# Shaping a minibinder against the toxin RelE

The surface covered here belongs to RelE, the toxin of a bacterial addiction module. It centres on a helix with leucines and positive charges near one end, small hydrophobic side chains in the middle and a cluster of acids at the other end. Beside the helix, two strands and the turn joining them add an isoleucine, a glycine and a pair of tyrosines.

The target's sequence: MYQIKLTAQAKKELKKIKLLHQKAIDAVFEDLKENPRLGKPLTRELTGKYSYKIGVYRLIYSINAKDKIIFILTAGHRLTIYK

The starting binder, 75 residues long: MERQFQRLQRLLAAIIPPGDARFIVNALRDAPGEGAKKRGRRFLAIMREAARNTPRSSARSQALRLIATLTRQLQ

This is the structural model for those sequences.
């Protein structure tokens, strides 16, 4: 089972998000622990990373399959994160 | 199922902030790909907890009933 780890940037972004929205994002984290490839694989300069949309928010994350770690790189508003 | 999502959003908006109701119902609509049923059930569980934490009302009771129906449909 994978572990979720957040970058400092992702932690700061999540602190700005209201509680109901954080709960929804946390539920996505639980889904990712069970299936890390739920997000859309990204291309070009973001190849190797994944994107998961939840409402107006977009998670960008990477998977370390060897250590079973999902790194949440950003967790911000869709309009401000590269699609 | 879209009529049920619209009704759920209206019922939730009567008991929690309307922006929150829109957010969480839209997240349910937008759940992608394989495994969408499990994600849908997780979002419905969040909605159920939010509704249960509000004062008793007809809207609350109707929302909880609709959430239960949608949860069964995603089984």

The binder meets this surface with two helices. On its helix 2, D20 pairs with the target's K18, and F23 lies between the target's helix and the turn. On its helix 3, F43 and I46 cover the middle of the target's helix, K38 and R42 face the acids, and R39 hydrogen bonds to the target's Y52.

Each step edits the current lead, meaning the best design so far, and is judged against it. All structures and outcomes here come from computation, not from measurement.

## The middle of the target's helix and the turn beside it

Step 1 makes two edits on helix 3, F43H and A50M. Together they sharply decrease the binder's predicted affinity for the target. In the starting design, F43 rests against the target's A24 and V28, while A50 only grazes the target's L20. The edited binder cannot be placed reliably, so there are no new contacts to read. A polar histidine may be a poor match for two hydrophobic side chains, or methionine may crowd its neighbours, but the two effects cannot be separated. The starting design remains the current lead.

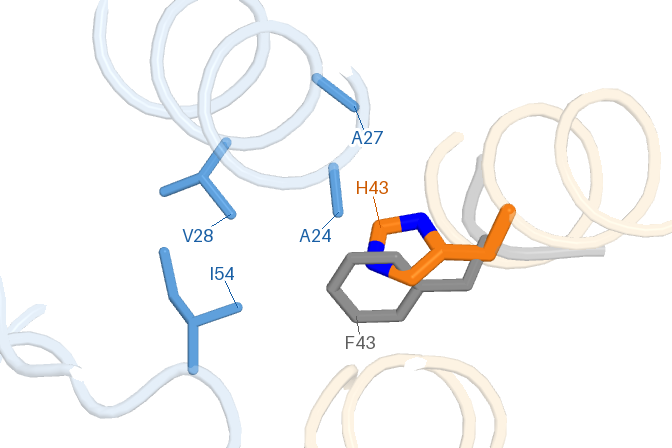
Close-up of F43H, with the old side chain in gray, the new one in orange and target residues A24, A27, V28 and I54 in blue. Here and below, any dashes link polar atoms that lie close in one sampled model; the text follows the consensus of the predictions, so the two can differ.

Step 2 is A27L, on helix 2. Here is the call: predicted binding is up, by a lot. The binder's alanine hardly reaches the target's I54, whereas leucine settles against it. The binder's F43 also picks up a contact with the target's A27. Leucine's longer, branched side chain probably fills a gap and shields hydrophobic surface from water. A27L is carried forward.

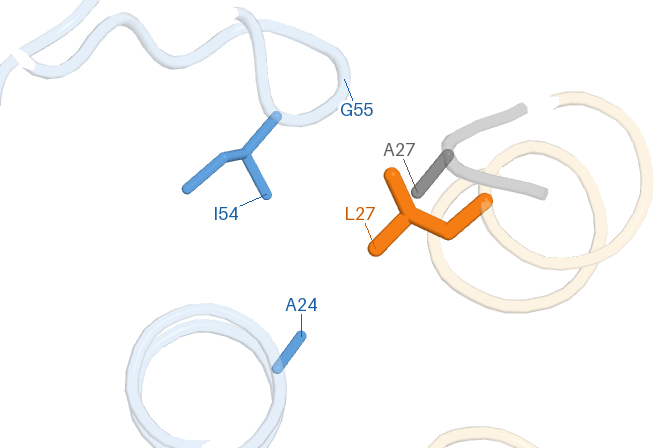
Close-up of the binder's A27L with target residues A24, I54 and G55.

Step 3 is P32V, further along helix 2. Its effect on predicted binding is strongly positive. Neither proline nor valine keeps a contact with the target. Elsewhere, the binder's I46 gains the target's L20, and its R42 loses a salt bridge to the target's E34, a trade that does not explain so large a gain. Proline lacks the backbone NH that a helix uses for hydrogen bonding, so replacing it may steady the helix or change how it sits. P32V joins the current lead.

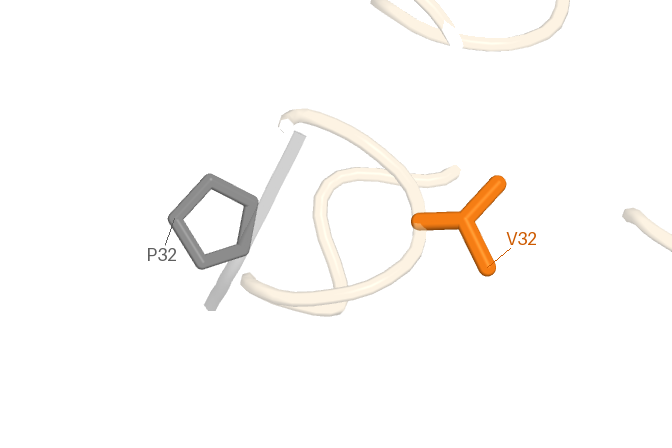
Close-up of P32V, with the old binder laid onto the new pose and no target residue near enough to draw.

In step 4, the F23M edit greatly decreases the binder's predicted affinity. The phenylalanine touches the target's H21 and A24 on the helix, and I54, G55 and Y57 around the turn. Methionine keeps only H21. Both side chains are hydrophobic, which suggests that shape matters here: a broad, flat ring spans the two parts of the target in a way that a thin, flexible chain does not. The current lead keeps F23.

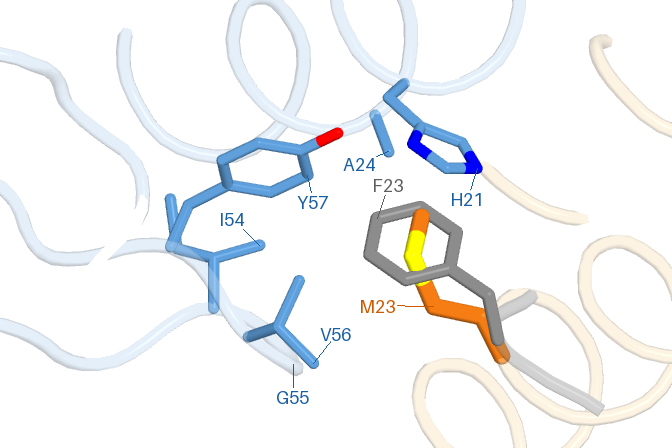
Close-up of F23M with target residues H21, A24, I54, G55, V56 and Y57.

Step 5 combines D20L and F23Y on helix 2. The call for this pair is that predicted binding is far down. Before the edits, the binder's D20 lies against the target's K18 and L20, with a salt bridge to K18 and a hydrogen bond to H21, and F23 sits just alongside. Afterwards, no dependable arrangement of the complex emerges. Leucine's side chain can make neither polar interaction, and tyrosine's hydroxyl needs extra room and a partner. Either could be responsible, and both edits are dropped.

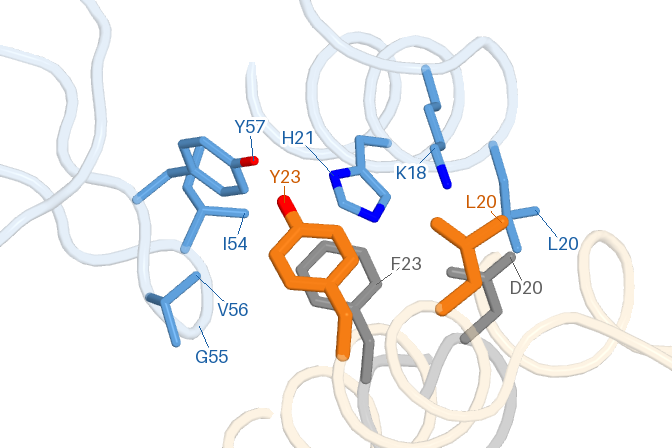
Close-up of D20L and F23Y with target residues K18, L20, H21, I54, G55 and Y57.

## The two ends of the target's helix

Step 6 is A36L, in the loop between binder helices 2 and 3. Its effect on predicted binding is neutral. Alanine just brushes the target's D31, and leucine finds no lasting partner, perhaps because an acid offers little to a hydrophobic side chain. The binder's I24 gains the target's L20, while its F23 loses the target's G55. The edit is not kept.

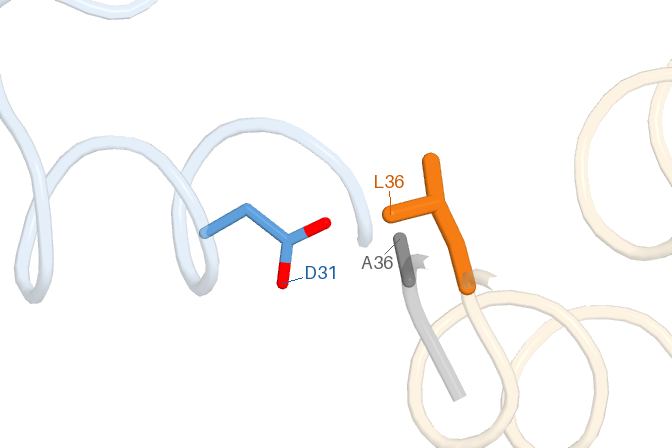
Close-up of A36L with target residue D31.

In step 7, the I46E edit on helix 3 markedly decreases predicted affinity. In the current lead, I46 touches the target's L20 and K23, and glutamate holds on to K23 alone. An acid next to a lysine looks attractive on paper, but no salt bridge appears. The likely cost is uncovering the target's L20 and placing a charge beside it, with nothing in return. I46 stays.

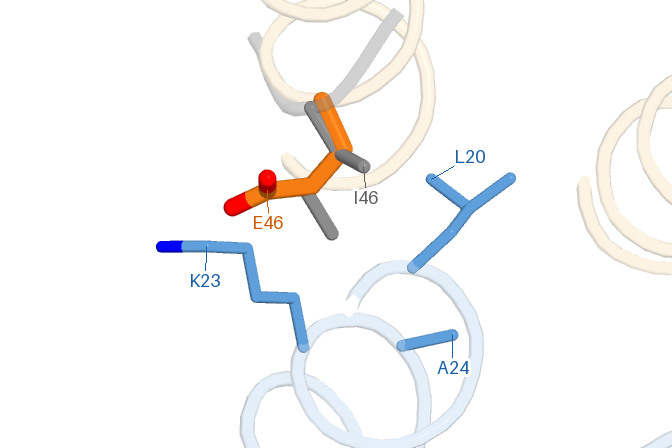
Close-up of I46E with target residues L20, K23 and A24.

Step 8 is D20E, and the call is that predicted binding is down. Glutamate preserves the contacts with the target's K18 and L20, salt bridge included, but loses the hydrogen bond to H21. Elsewhere, the binder's I24 gains the target's L20, R42 regains its salt bridge to the target's E34, and F23 slips off the target's G55. Since the charge is unchanged, length seems to matter, with aspartate's shorter reach serving K18 and H21 at once. D20 is retained.

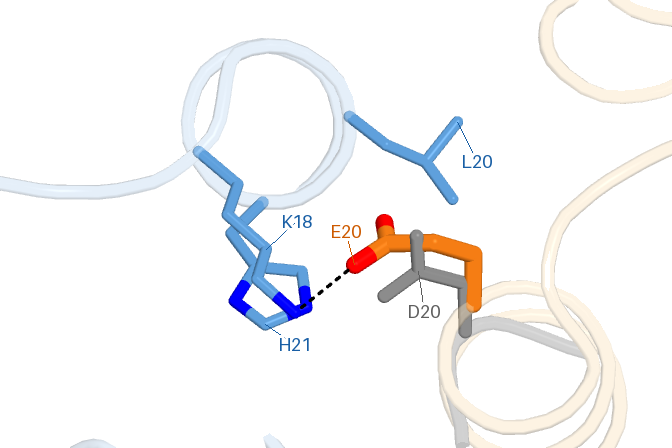
Close-up of D20E with target residues K18, L20 and H21.

Step 9 pairs F23I on helix 2 with R39L on helix 3. Their effect on predicted binding is strongly negative. Isoleucine keeps the target's H21, I54 and G55 but misses A24 and Y57. In the current lead, R39 lies along the target's V28 and D31, forming a salt bridge to D31 and a hydrogen bond to Y52. Leucine touches the target's A27, V28, D31 and L38 but makes neither polar link.

The changes spread along helix 3. The binder's F43 gains the target's V28, but R42 loses the target's E30 and its salt bridge to D31, and I46 loses the target's L20. The new hydrophobic contacts apparently cannot cover these losses, though neither edit can be blamed alone. Both are discarded.

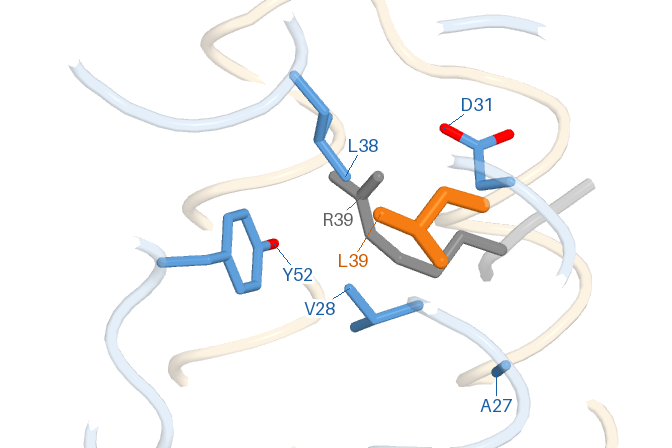
Close-up of R39L with target residues A27, V28, D31, L38 and Y52.

In step 10, the edits I46V and E49W, both on helix 3, together increase the binder's predicted affinity. Valine keeps the target's K23 and gives up L20. At binder position 49, glutamate only skims the target's K23, whereas tryptophan spreads across L19, L20 and K23. The binder's R42 also recovers its salt bridge to the target's E34, and F43 gains the target's V28. The large ring plausibly covers the leucine that valine lets go, a replacement that I46E lacks, but neither edit is tested alone. Both enter the current lead.

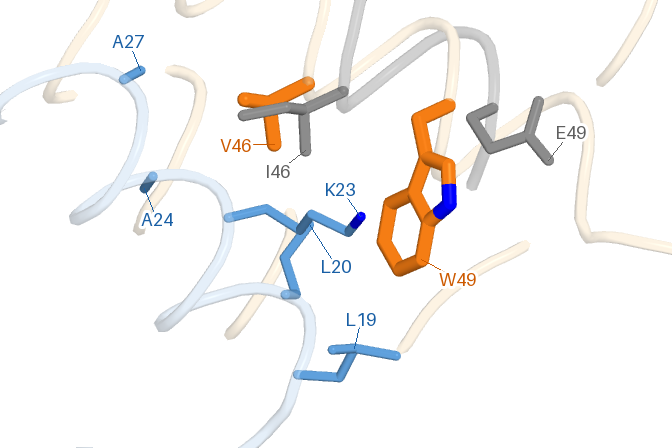
Close-up of I46V and E49W with target residues L19, L20, K23, A24 and A27.

Step 11 is A50W, one position along. Here the call is that predicted binding is down. Alanine scarcely meets the target's L20, while the new tryptophan lies against both L19 and L20. However, the binder's W49 loses its own hold on L20. The two rings seem to compete for one small patch, so the added bulk displaces an existing contact. The current lead keeps A50.

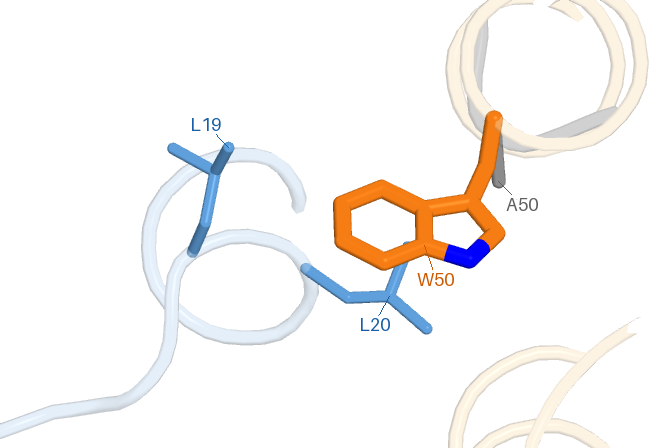
Close-up of A50W with target residues L19 and L20.

## The rim of the interface

Step 12 is K38R, near the start of helix 3. Its effect on predicted binding is neutral. Lysine and arginine both rest against the target's E34 and form a salt bridge with it. A positive charge on a long side chain appears to serve in either form. K38 stays.

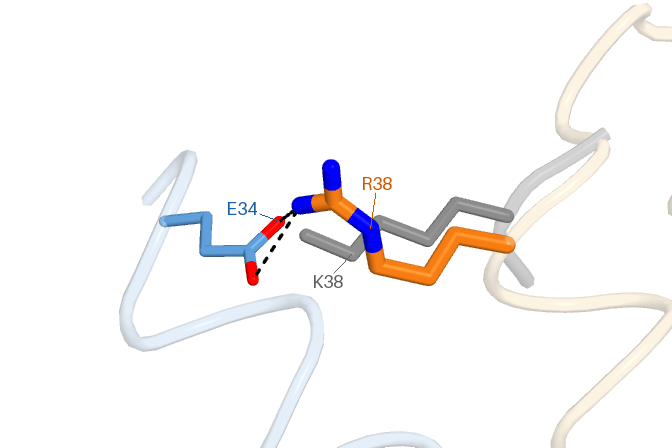
Close-up of K38R with target residue E34.

In step 13, the P17E edit, in the loop before helix 2, does not appreciably alter predicted affinity. Neither residue makes a lasting contact with the target. Unlike P32, this proline is in a loop, where its rigid backbone may be easier to accommodate. The edit is not carried forward.

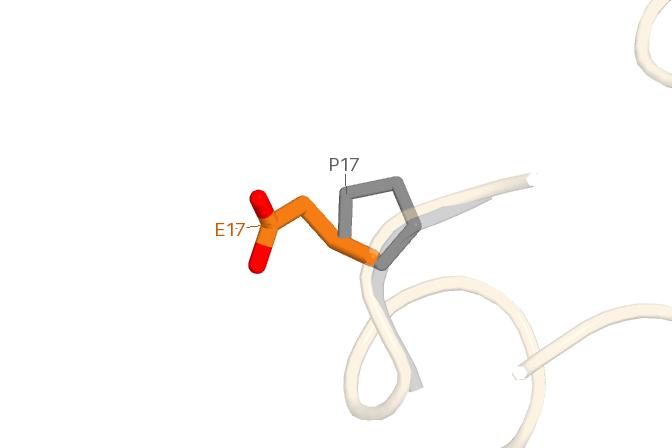
Close-up of P17E, with no target residue near enough to draw.

Step 14 is N53Q, on helix 3, and the call is that predicted binding is flat. The edit lengthens an amide side chain by one carbon, and neither version engages the target steadily, which probably explains the indifference. The current lead is unchanged.

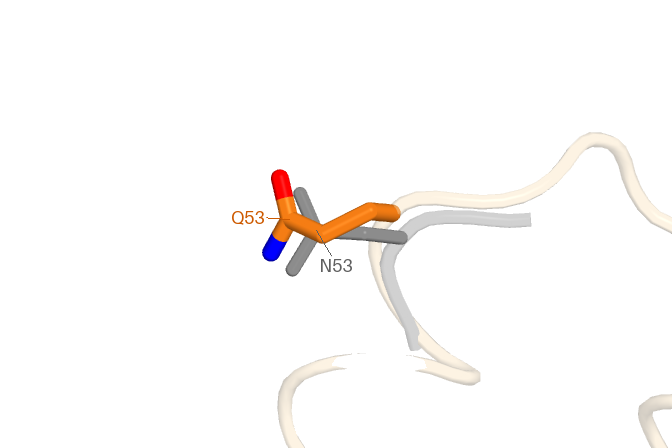
Close-up of N53Q, with no target residue close enough to show.

## Facing the target's I54

Step 15 is L27Y, on helix 2. Its effect on predicted binding is strongly negative. Leucine touches only the target's I54, while tyrosine reaches A24, I54 and G55 and hydrogen bonds to the backbone of I54. Meanwhile, the binder's F23 loses the target's A24. Tyrosine may be intruding on space that F23 uses, a reminder to judge a side chain by its effect on its neighbours too. L27 stays.

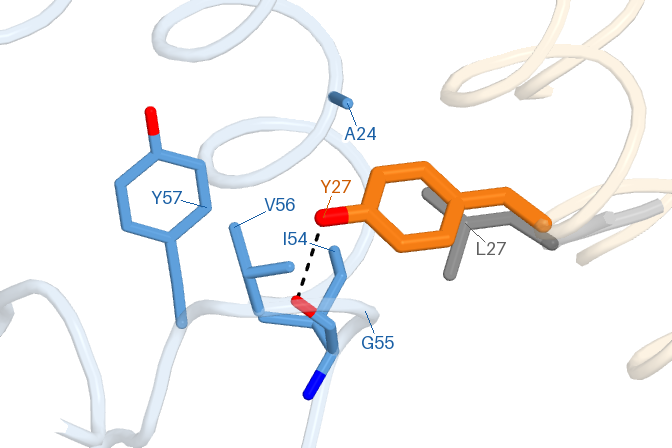
Close-up of L27Y with target residues A24, I54, G55, V56 and Y57.

In step 16, the L27N edit decreases the binder's predicted affinity. Leucine's contact with the target's I54 shrinks to a glancing touch, much like that of the original alanine. Asparagine branches as leucine does, but it is smaller and polar, and probably a poor cover for an isoleucine. The edit is dropped.

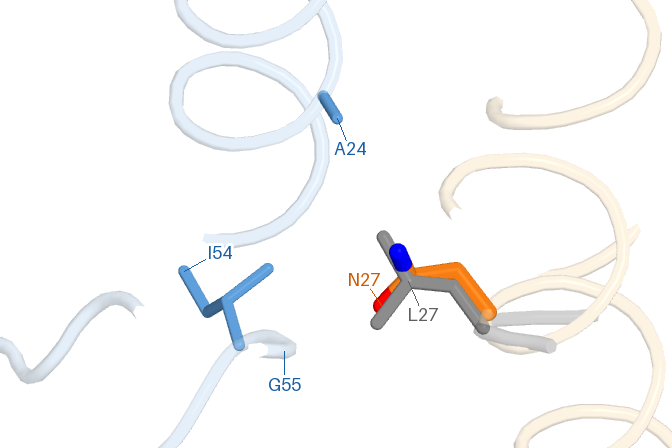
Close-up of L27N with target residues A24, I54 and G55.

Step 17 combines L27H with R42K. Here is the call: predicted binding is steeply down. Histidine still meets the target's I54 and adds a hydrogen bond to the backbone of G55. Lysine keeps arginine's contacts with the target's A27 and E30 and the salt bridge to D31, but not the one to E34. The binder's F43 also loses the target's V28. A polar ring may suit I54 less well, and lysine's compact charged tip may be unable to span two acids, but their shares of the loss are unknown. Neither edit is kept.

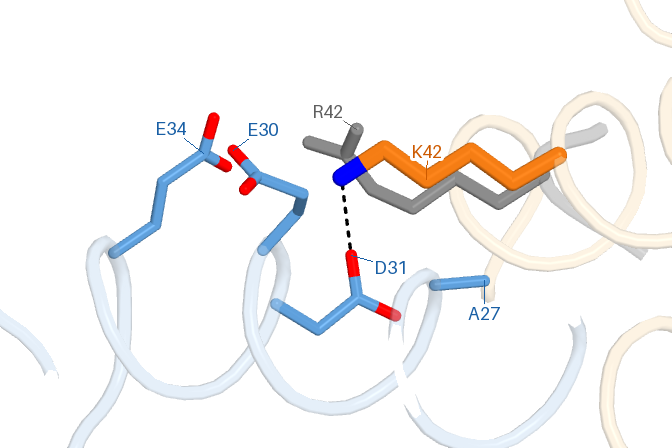
Close-up of R42K with target residues A27, E30, D31 and E34.

## What this RelE surface wants

The best design overall is the one from step 10, carrying A27L, P32V, I46V and E49W. It is predicted to bind far better than the starting design, and its interface is modelled with confidence.

Its sequence: MERQFQRLQRLLAAIIPPGDARFIVNLLRDAVGEGAKKRGRRFLAVMRWAARNTPRSSARSQALRLIATLTRQLQ

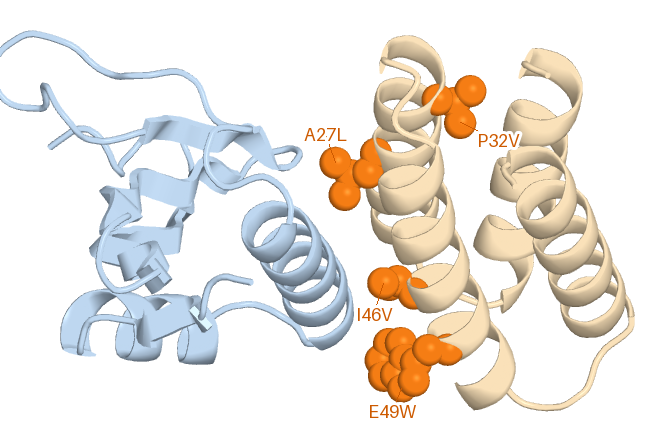
The whole final complex, with the target in pale blue, the binder in pale orange and the side chains changed by A27L, P32V, I46V and E49W as orange spheres.

The predictions favour a closely fitted hydrophobic centre. Phenylalanine at binder position 23 spans the target's helix and turn, leucine at 27 covers the target's I54, and phenylalanine at 43 lies over the target's A24, A27 and V28. Valine at 46 and tryptophan at 49 are favoured as a pair, facing the target's L19, L20 and K23. Away from the contact surface, valine is preferred to proline at binder position 32.

Around that centre, the favoured design matches charge to charge. A short acid at binder position 20 serves the target's K18 and H21. Arginines at 39 and 42 pair with the target's D31, and the one at 42 also reaches E34. At binder position 38, either lysine or arginine suits the target's E34.

The predictions argue against methionine at binder position 23, a longer acid at 20, an acid at 46, a small, polar or oversized side chain at 27, and a second tryptophan beside W49. Replacements of the binder's R39, R42 and F43 also fare poorly, though each is tested only alongside another edit. On this surface, an added contact seems most likely to help when it leaves the neighbouring ones covered.